# A helical minibinder against an Acidobacteriota cytochrome c

Target, cytochrome c from Acidobacteriota (possibly one domain): MTNRRLGALAALLSLAPLPLLAAEPSRSETWMTYCAVCHGDDGKAQTEKGKEKGARDLTNRKWQDSVDDPRLLKSITKGRDKMPAFGKKLTAEEIQALVEEVRAIGGKKGS

Starting binder, 63 residues: SAEEVAKELLRLVKERGIKSVEKLQELTMEFAENPGDGWTREDFKVLRATVKVVREAIKALNQ

A model of the two together, with the target as the first chain:
């Protein structure tokens, strides 16, 4: 019987964002839960659901350059076309983190 | 309730034989797009936490 409370050890490691998590394309649990089904783990929108919904390839640099952060925030919050709205499901902080995650996926430093 | 969300997700994972992360994500989006009446942001947080556990289990089983 180990009493190491995996949660406690894991919490410490999770609390200190390890280089391991930062070293790979780090995708939040919010991303994996709600976004990846359409945009993919890599943001390329090559999933079956993403093709069905016409999801945006988030790695496309021309698109990344064409949209600013406030527009990304609005799209996630209020939805856009077939993309559902997340404003009632996620906190504002979680949605802001998704905006940042979208930029990281595209390899773009904020504009 | 939060606990009922987790139990129902796990039940469907087992019942549908979900063995891939992609199928898990599709099931999860069904919950997100068709939540039960009265789902709160807390219920969605529980959904995310439960999905994380299941995703890691699937990865471990598929290694």
């Amino acid at each position: 019987m180990t009493n190491r409370r995996l949660g406690a050890l894991a919490a410490l490691l999770s609390l200190a964002p390890l280089p391991l998590l930062a070293a790979e394309p780090s995708r939040s649990e919010t991303w994996m839960t709600y976004c990846a089904v359409c945009h993919g783990d890599d943001g390329k929108a090559q999933t079956e659901k993403g093709k069905e919904k016409g999801a945006r390839d988030l790695t496309n640099r021309k698109w990344q350059d064409s949209v600013d952060d406030p527009r990304l925030l609005k799209s996630i919050t209020k939805g856009r076309d077939k993309m559902p709205a997340f404003g009632k499901k996620l906190t504002a902080e979680e949605i802001q983190a998704l905006v940042e995650e979208v930029r990281a996926i595209g390899g773009k430093k904020g504009s | 309730s939060a606990e009922e969300v987790a139990k129902e997700l796990l039940r469907l994972v087992k019942e549908r034989g979900i063995k891939s992360v992609e199928k898990l994500q599709e099931l999860t989006m069904e919950f997100a797009e068709n939540p039960g009446d009265g789902w709160t942001r807390e219920d969605f947080k529980v959904l995310r936490a439960t999905v994380k556990v299941v995703r890691e289990a699937i990865k471990a089983l598929n290694q």

The site comprises a helical stretch of the target around Thr33, Tyr34 and Val37, a loop around Lys89, and neighbouring charged residues. The binder approaches with its second and third helices. All structures and binding outcomes here are computed, not measured. Each candidate is compared with the incumbent, the best design so far.

## Histidine in place of Phe44

Histidine in place of binder Phe44 sends predicted binding sharply upward. Both rings lie against target Lys89, but phenylalanine hydrogen-bonds to target Tyr34 through its backbone, whereas histidine uses its side chain. A compact polar ring probably suits the tyrosine better. His44 is carried forward.

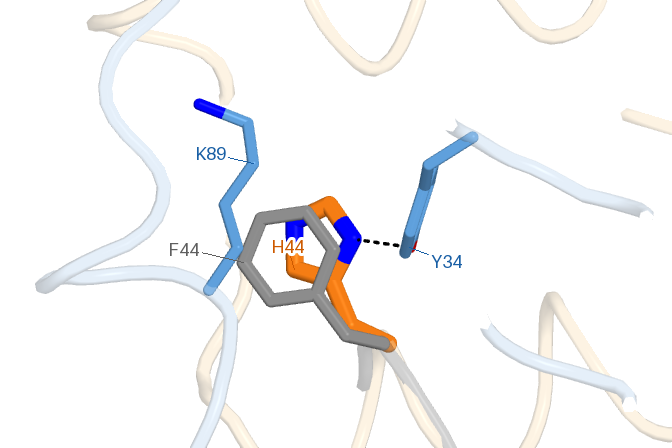
Phe44 (gray, overlaid on the new pose) and its histidine replacement (orange), with target Tyr34 and Lys89 (blue). Only one of the repeated predictions is pictured each time, with dashes for its possible hydrogen bonds; the text counts only contacts that most of the models share.

## Arginine in place of Gln25, tyrosine in place of His44

In predicted binding, arginine at 25 with tyrosine at 44 is a large step backward. Binder Arg25 gains a salt bridge to target Asp41, but position 44 loses its hydrogen bond to target Tyr34. That loss may dominate, although the replacements are not separated.

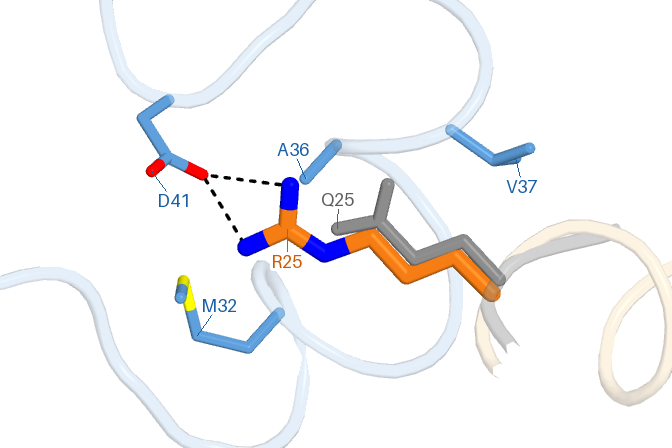
Arginine in place of Gln25, with target Ala36, Val37 and Asp41.

## Asparagine in place of Ala32, phenylalanine in place of His44

According to the model, asparagine at 32 with phenylalanine at 44 likely weakens binding greatly. No reliable bound arrangement emerges. The pair removes the histidine's hydrogen bond and puts a polar amide where alanine meets target Tyr34 and Phe86; either could contribute.

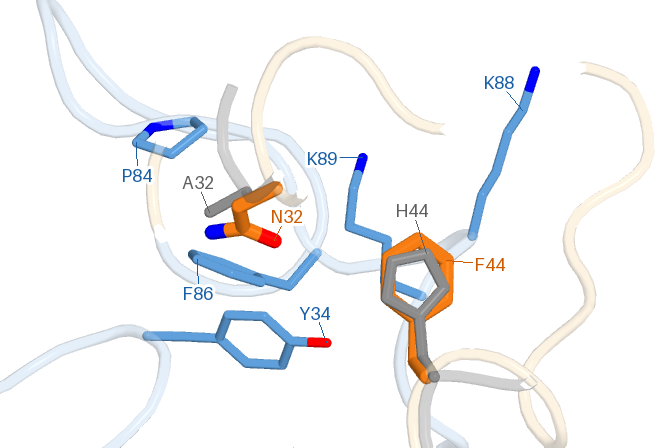
Asparagine at 32 and phenylalanine at 44, overlaid on the incumbent's pose, with target Tyr34, Phe86 and Lys89.

## Glutamate in place of Ala32, aspartate in place of Asn62

With glutamate at 32 and aspartate at 62, predicted binding falls steeply. The model cannot place this candidate with confidence. Binder Asn62 has no lasting target contact, so a charge beside the target's aromatic rings at position 32 is the likelier cause.

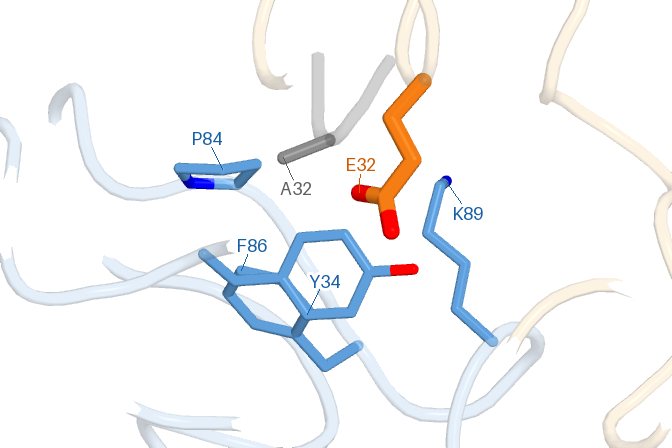
Glutamate in place of Ala32, overlaid on the incumbent's pose, with target Tyr34 and Phe86.

## Valine in place of Leu47, tryptophan in place of Gln63

Valine at 47 with tryptophan at 63 is a setback for modelled binding. Leucine rests against target Tyr34, which the shorter valine only grazes. Neither residue at 63 engages the target steadily, suggesting that reach at 47 matters.

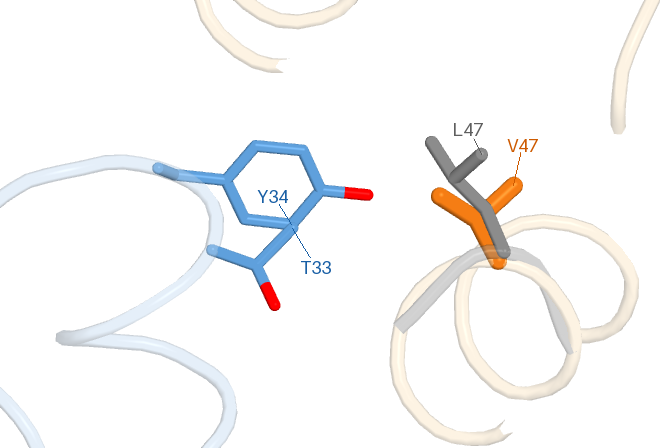
Valine in place of Leu47, with target Thr33 and Tyr34.

## Phenylalanine in place of Met29, serine in place of Thr40

The model suggests that phenylalanine at 29 with serine at 40 enhances binding. Phenylalanine keeps methionine's partners, target Val37, Cys38 and Pro84, while loop position 40 has no steady partner. A rigid ring may fit this nonpolar patch better, but the contacts do not explain the gain. Both replacements are kept.

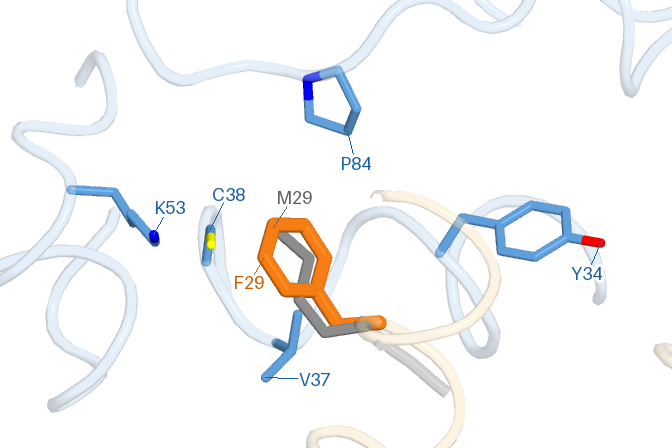
Phenylalanine in place of Met29, with target Val37, Cys38 and Pro84.

## Serine in place of Arg48

Serine in place of binder Arg48 drives predicted binding sharply downward. Arginine stretches across target Glu29, Thr30, Thr33 and Tyr34 and forms a salt bridge with target Glu94. Serine reaches only Thr33, where a new hydrogen bond apparently cannot make up for the lost length and charge.

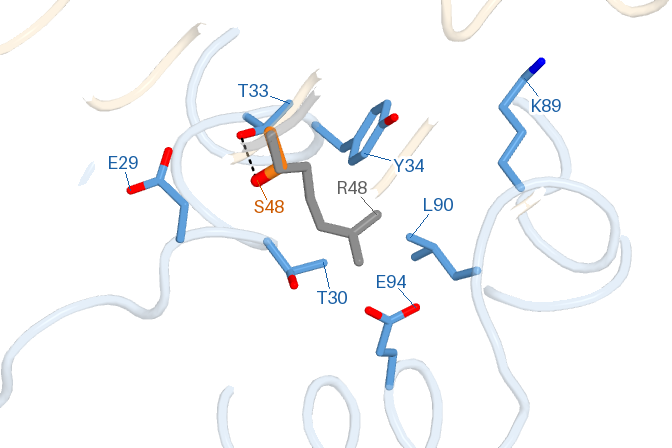
Serine in place of Arg48, with target Thr30, Thr33, Tyr34 and Glu94.

## Threonine in place of Ser20, valine in place of Thr28

In computed binding, threonine at 20 with valine at 28 improves on the incumbent. Loop position 20 makes no steady contact, and valine gives up a hydrogen bond to the backbone of target Thr33, scarcely meeting that residue. Binder Phe29 meanwhile exchanges target Cys38 for Lys49 and Lys53. These mixed changes offer no clear explanation. Both replacements are carried forward.

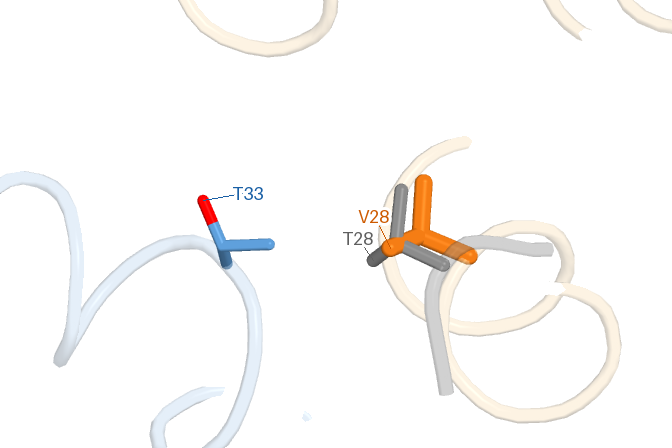
Valine in place of Thr28, with target Thr33.

## Tyrosine in place of Arg41

By the model's account, tyrosine in place of binder Arg41 likely leaves binding about the same. It retains a hydrogen bond to the backbone of target Gly87 and contact with Lys88 through Leu90, but loses the bond to Leu90 and contact with Thr91. Positive charge therefore seems dispensable here. The incumbent stands.

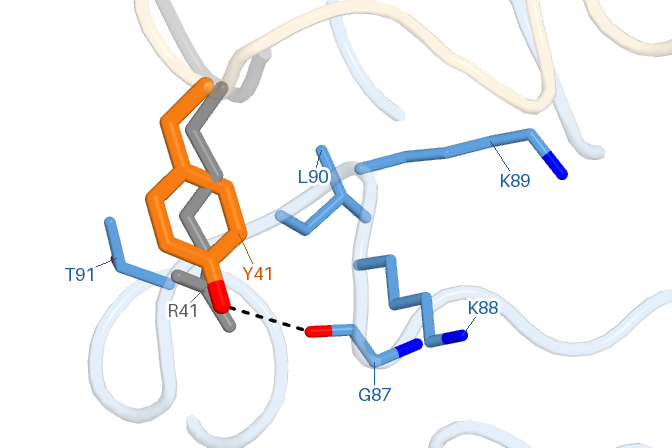
Tyrosine in place of Arg41, with target Gly87 through Thr91.

## Proline in place of Arg41, phenylalanine in place of His44

Predicted binding drops far with proline at 41 and phenylalanine at 44. Proline cannot donate arginine's hydrogen bonds to the target loop, and position 44 reverts to a backbone bond with target Tyr34. The binder also shifts, perhaps because both attachments change together.

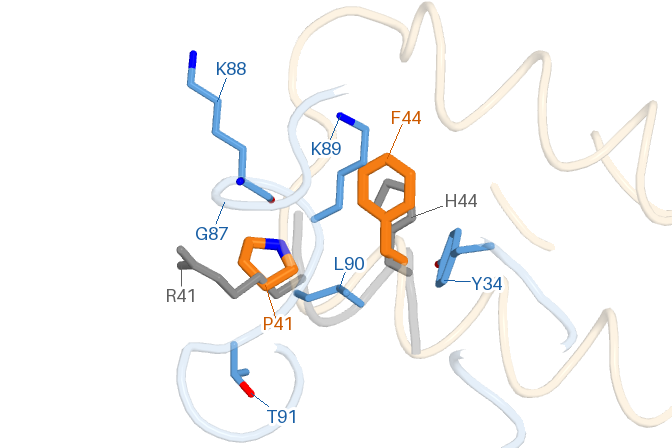
Proline at 41 and phenylalanine at 44, with target Tyr34 and Gly87 through Thr91.

## Alanine in place of Glu26, tryptophan in place of Phe29

Alanine at 26 with tryptophan at 29 is a step backward in predicted binding. Alanine removes a like charge near target Glu48, which ought to help, but tryptophan loses phenylalanine's contacts with target Lys49 and Pro84. The larger ring may fit poorly.

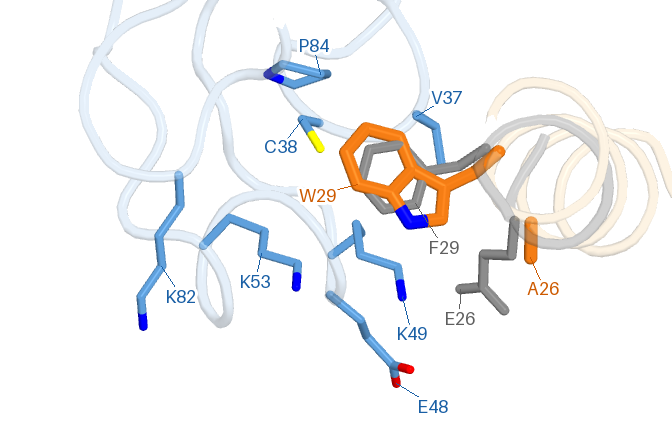
Alanine at 26 and tryptophan at 29, with target Val37, Glu48, Lys49 and Pro84.

## Methionine in place of Arg48

Methionine in place of binder Arg48 is expected to diminish binding greatly. It still lies along target Thr30, Thr33 and Tyr34, but loses contact with Glu29 and the salt bridge to Glu94. Taken with serine, this suggests that the position needs charge as well as length.

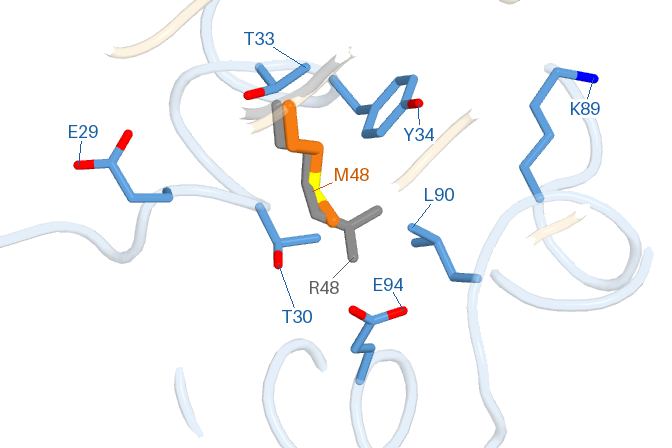
Methionine in place of Arg48, with target Thr30, Thr33, Tyr34 and Glu94.

## Leucine in place of Ala32, isoleucine in place of Leu47

Leucine at 32 with isoleucine at 47 moves predicted binding downward. Binder Leu32 adds contacts with target Pro84, Phe86 and Lys89, while isoleucine, like valine, only brushes target Tyr34. Crowding at 32 or branching near the backbone at 47 could outweigh the added contacts.

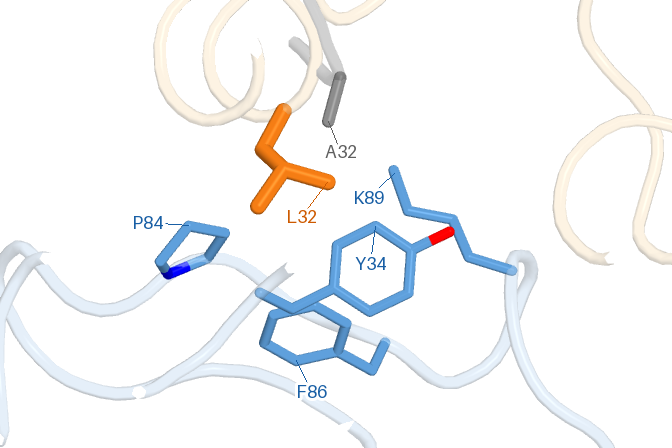
Leucine in place of Ala32, with target Tyr34, Pro84, Phe86 and Lys89.

## Lysine in place of Phe29

For modelled binding, lysine in place of binder Phe29 is a large loss. No dependable complex is predicted. Phenylalanine lies against target Val37, Pro84, Lys49 and Lys53, so lysine plausibly sacrifices nonpolar packing while bringing positive charges together.

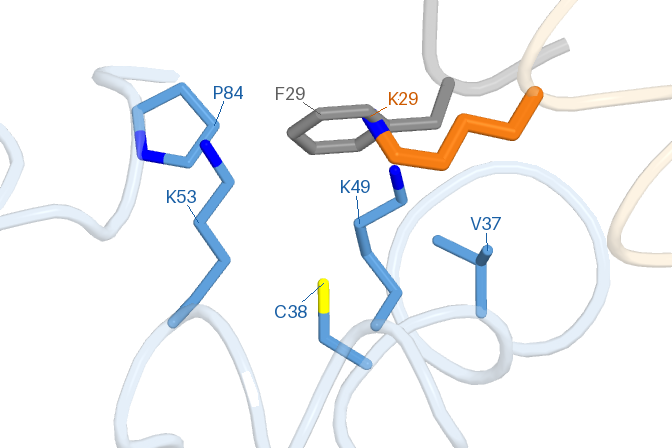
Lysine in place of Phe29, with target Val37, Lys49, Lys53 and Pro84.

## Leucine in place of Arg41, phenylalanine in place of His44

The model indicates that leucine at 41 with phenylalanine at 44 likely weakens binding severely. Both still touch target Lys89, but the hydrogen bonds to target Gly87, Leu90 and Tyr34 disappear. Nonpolar contact alone seems insufficient for this pair of positions.

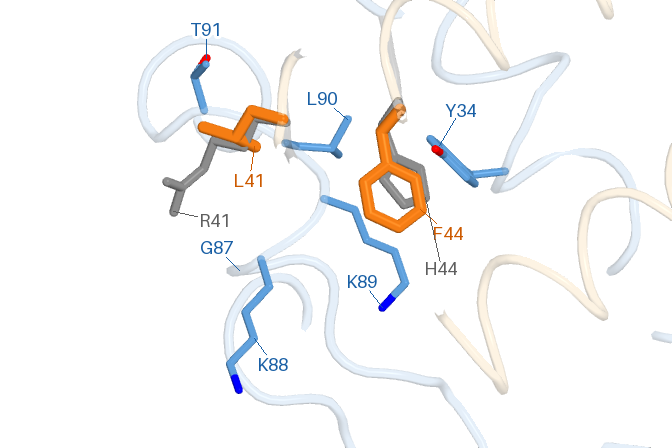
Leucine at 41 and phenylalanine at 44, with target Tyr34, Gly87, Lys89 and Leu90.

## Tryptophan in place of Arg41, asparagine in place of Arg48

With tryptophan at 41 and asparagine at 48, predicted binding declines sharply. The candidate's placement is too uncertain to assign contacts. Removing the partner of target Glu94 fits the earlier losses at 48, though tryptophan may also contribute.

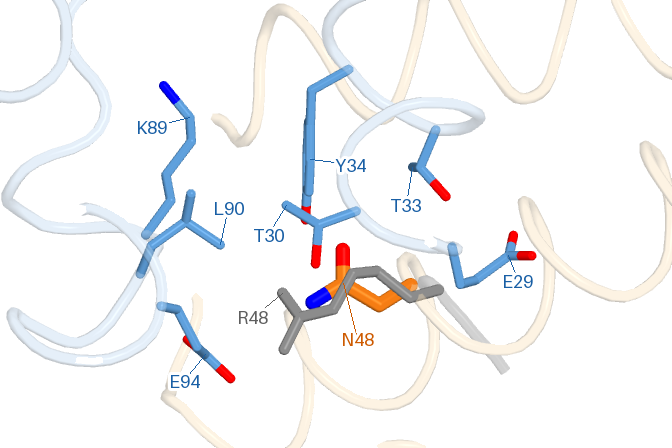
Asparagine in place of Arg48, overlaid on the incumbent's pose, with target Thr33, Tyr34 and Glu94.

## The resulting design

The best design overall: SAEEVAKELLRLVKERGIKTVEKLQELVFEFAENPGDGWSREDHKVLRATVKVVREAIKALNQ

It carries Thr20, Val28, Phe29, Ser40 and His44. Its interface is confidently modelled, and its predicted binding is far better than that of the starting design.

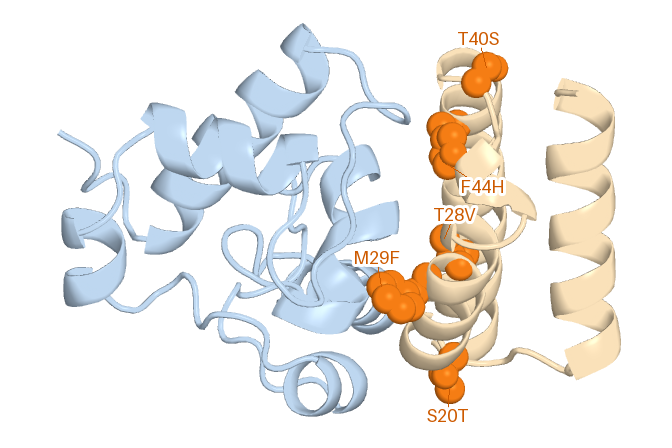
The final complex, with the target pale blue, the binder pale orange and the replaced side chains as orange spheres.

## What the target asks of a binder

The predictions favor histidine at binder position 44, hydrogen-bonded to target Tyr34, and arginine at 48, paired with target Glu94. Single replacements support both. At 29 they favor a nonpolar side chain against target Val37 and Pro84, with phenylalanine in the best candidates. Position 41 accepts arginine or tyrosine, each long enough to donate a hydrogen bond to the target loop's backbone.

Less certainly, since the evidence comes from paired replacements, they favor a small alanine at 32 and leucine at 47, both against target Tyr34. Binder Thr20 and Val28 are supported only as a pair, and Ser40 only alongside Phe29.

The predictions argue against lysine at 29, neutral residues at 48, and phenylalanine or tyrosine at 44. More tentatively, they discourage tryptophan at 29, larger or polar residues at 32, proline or leucine at 41, and valine or isoleucine at 47.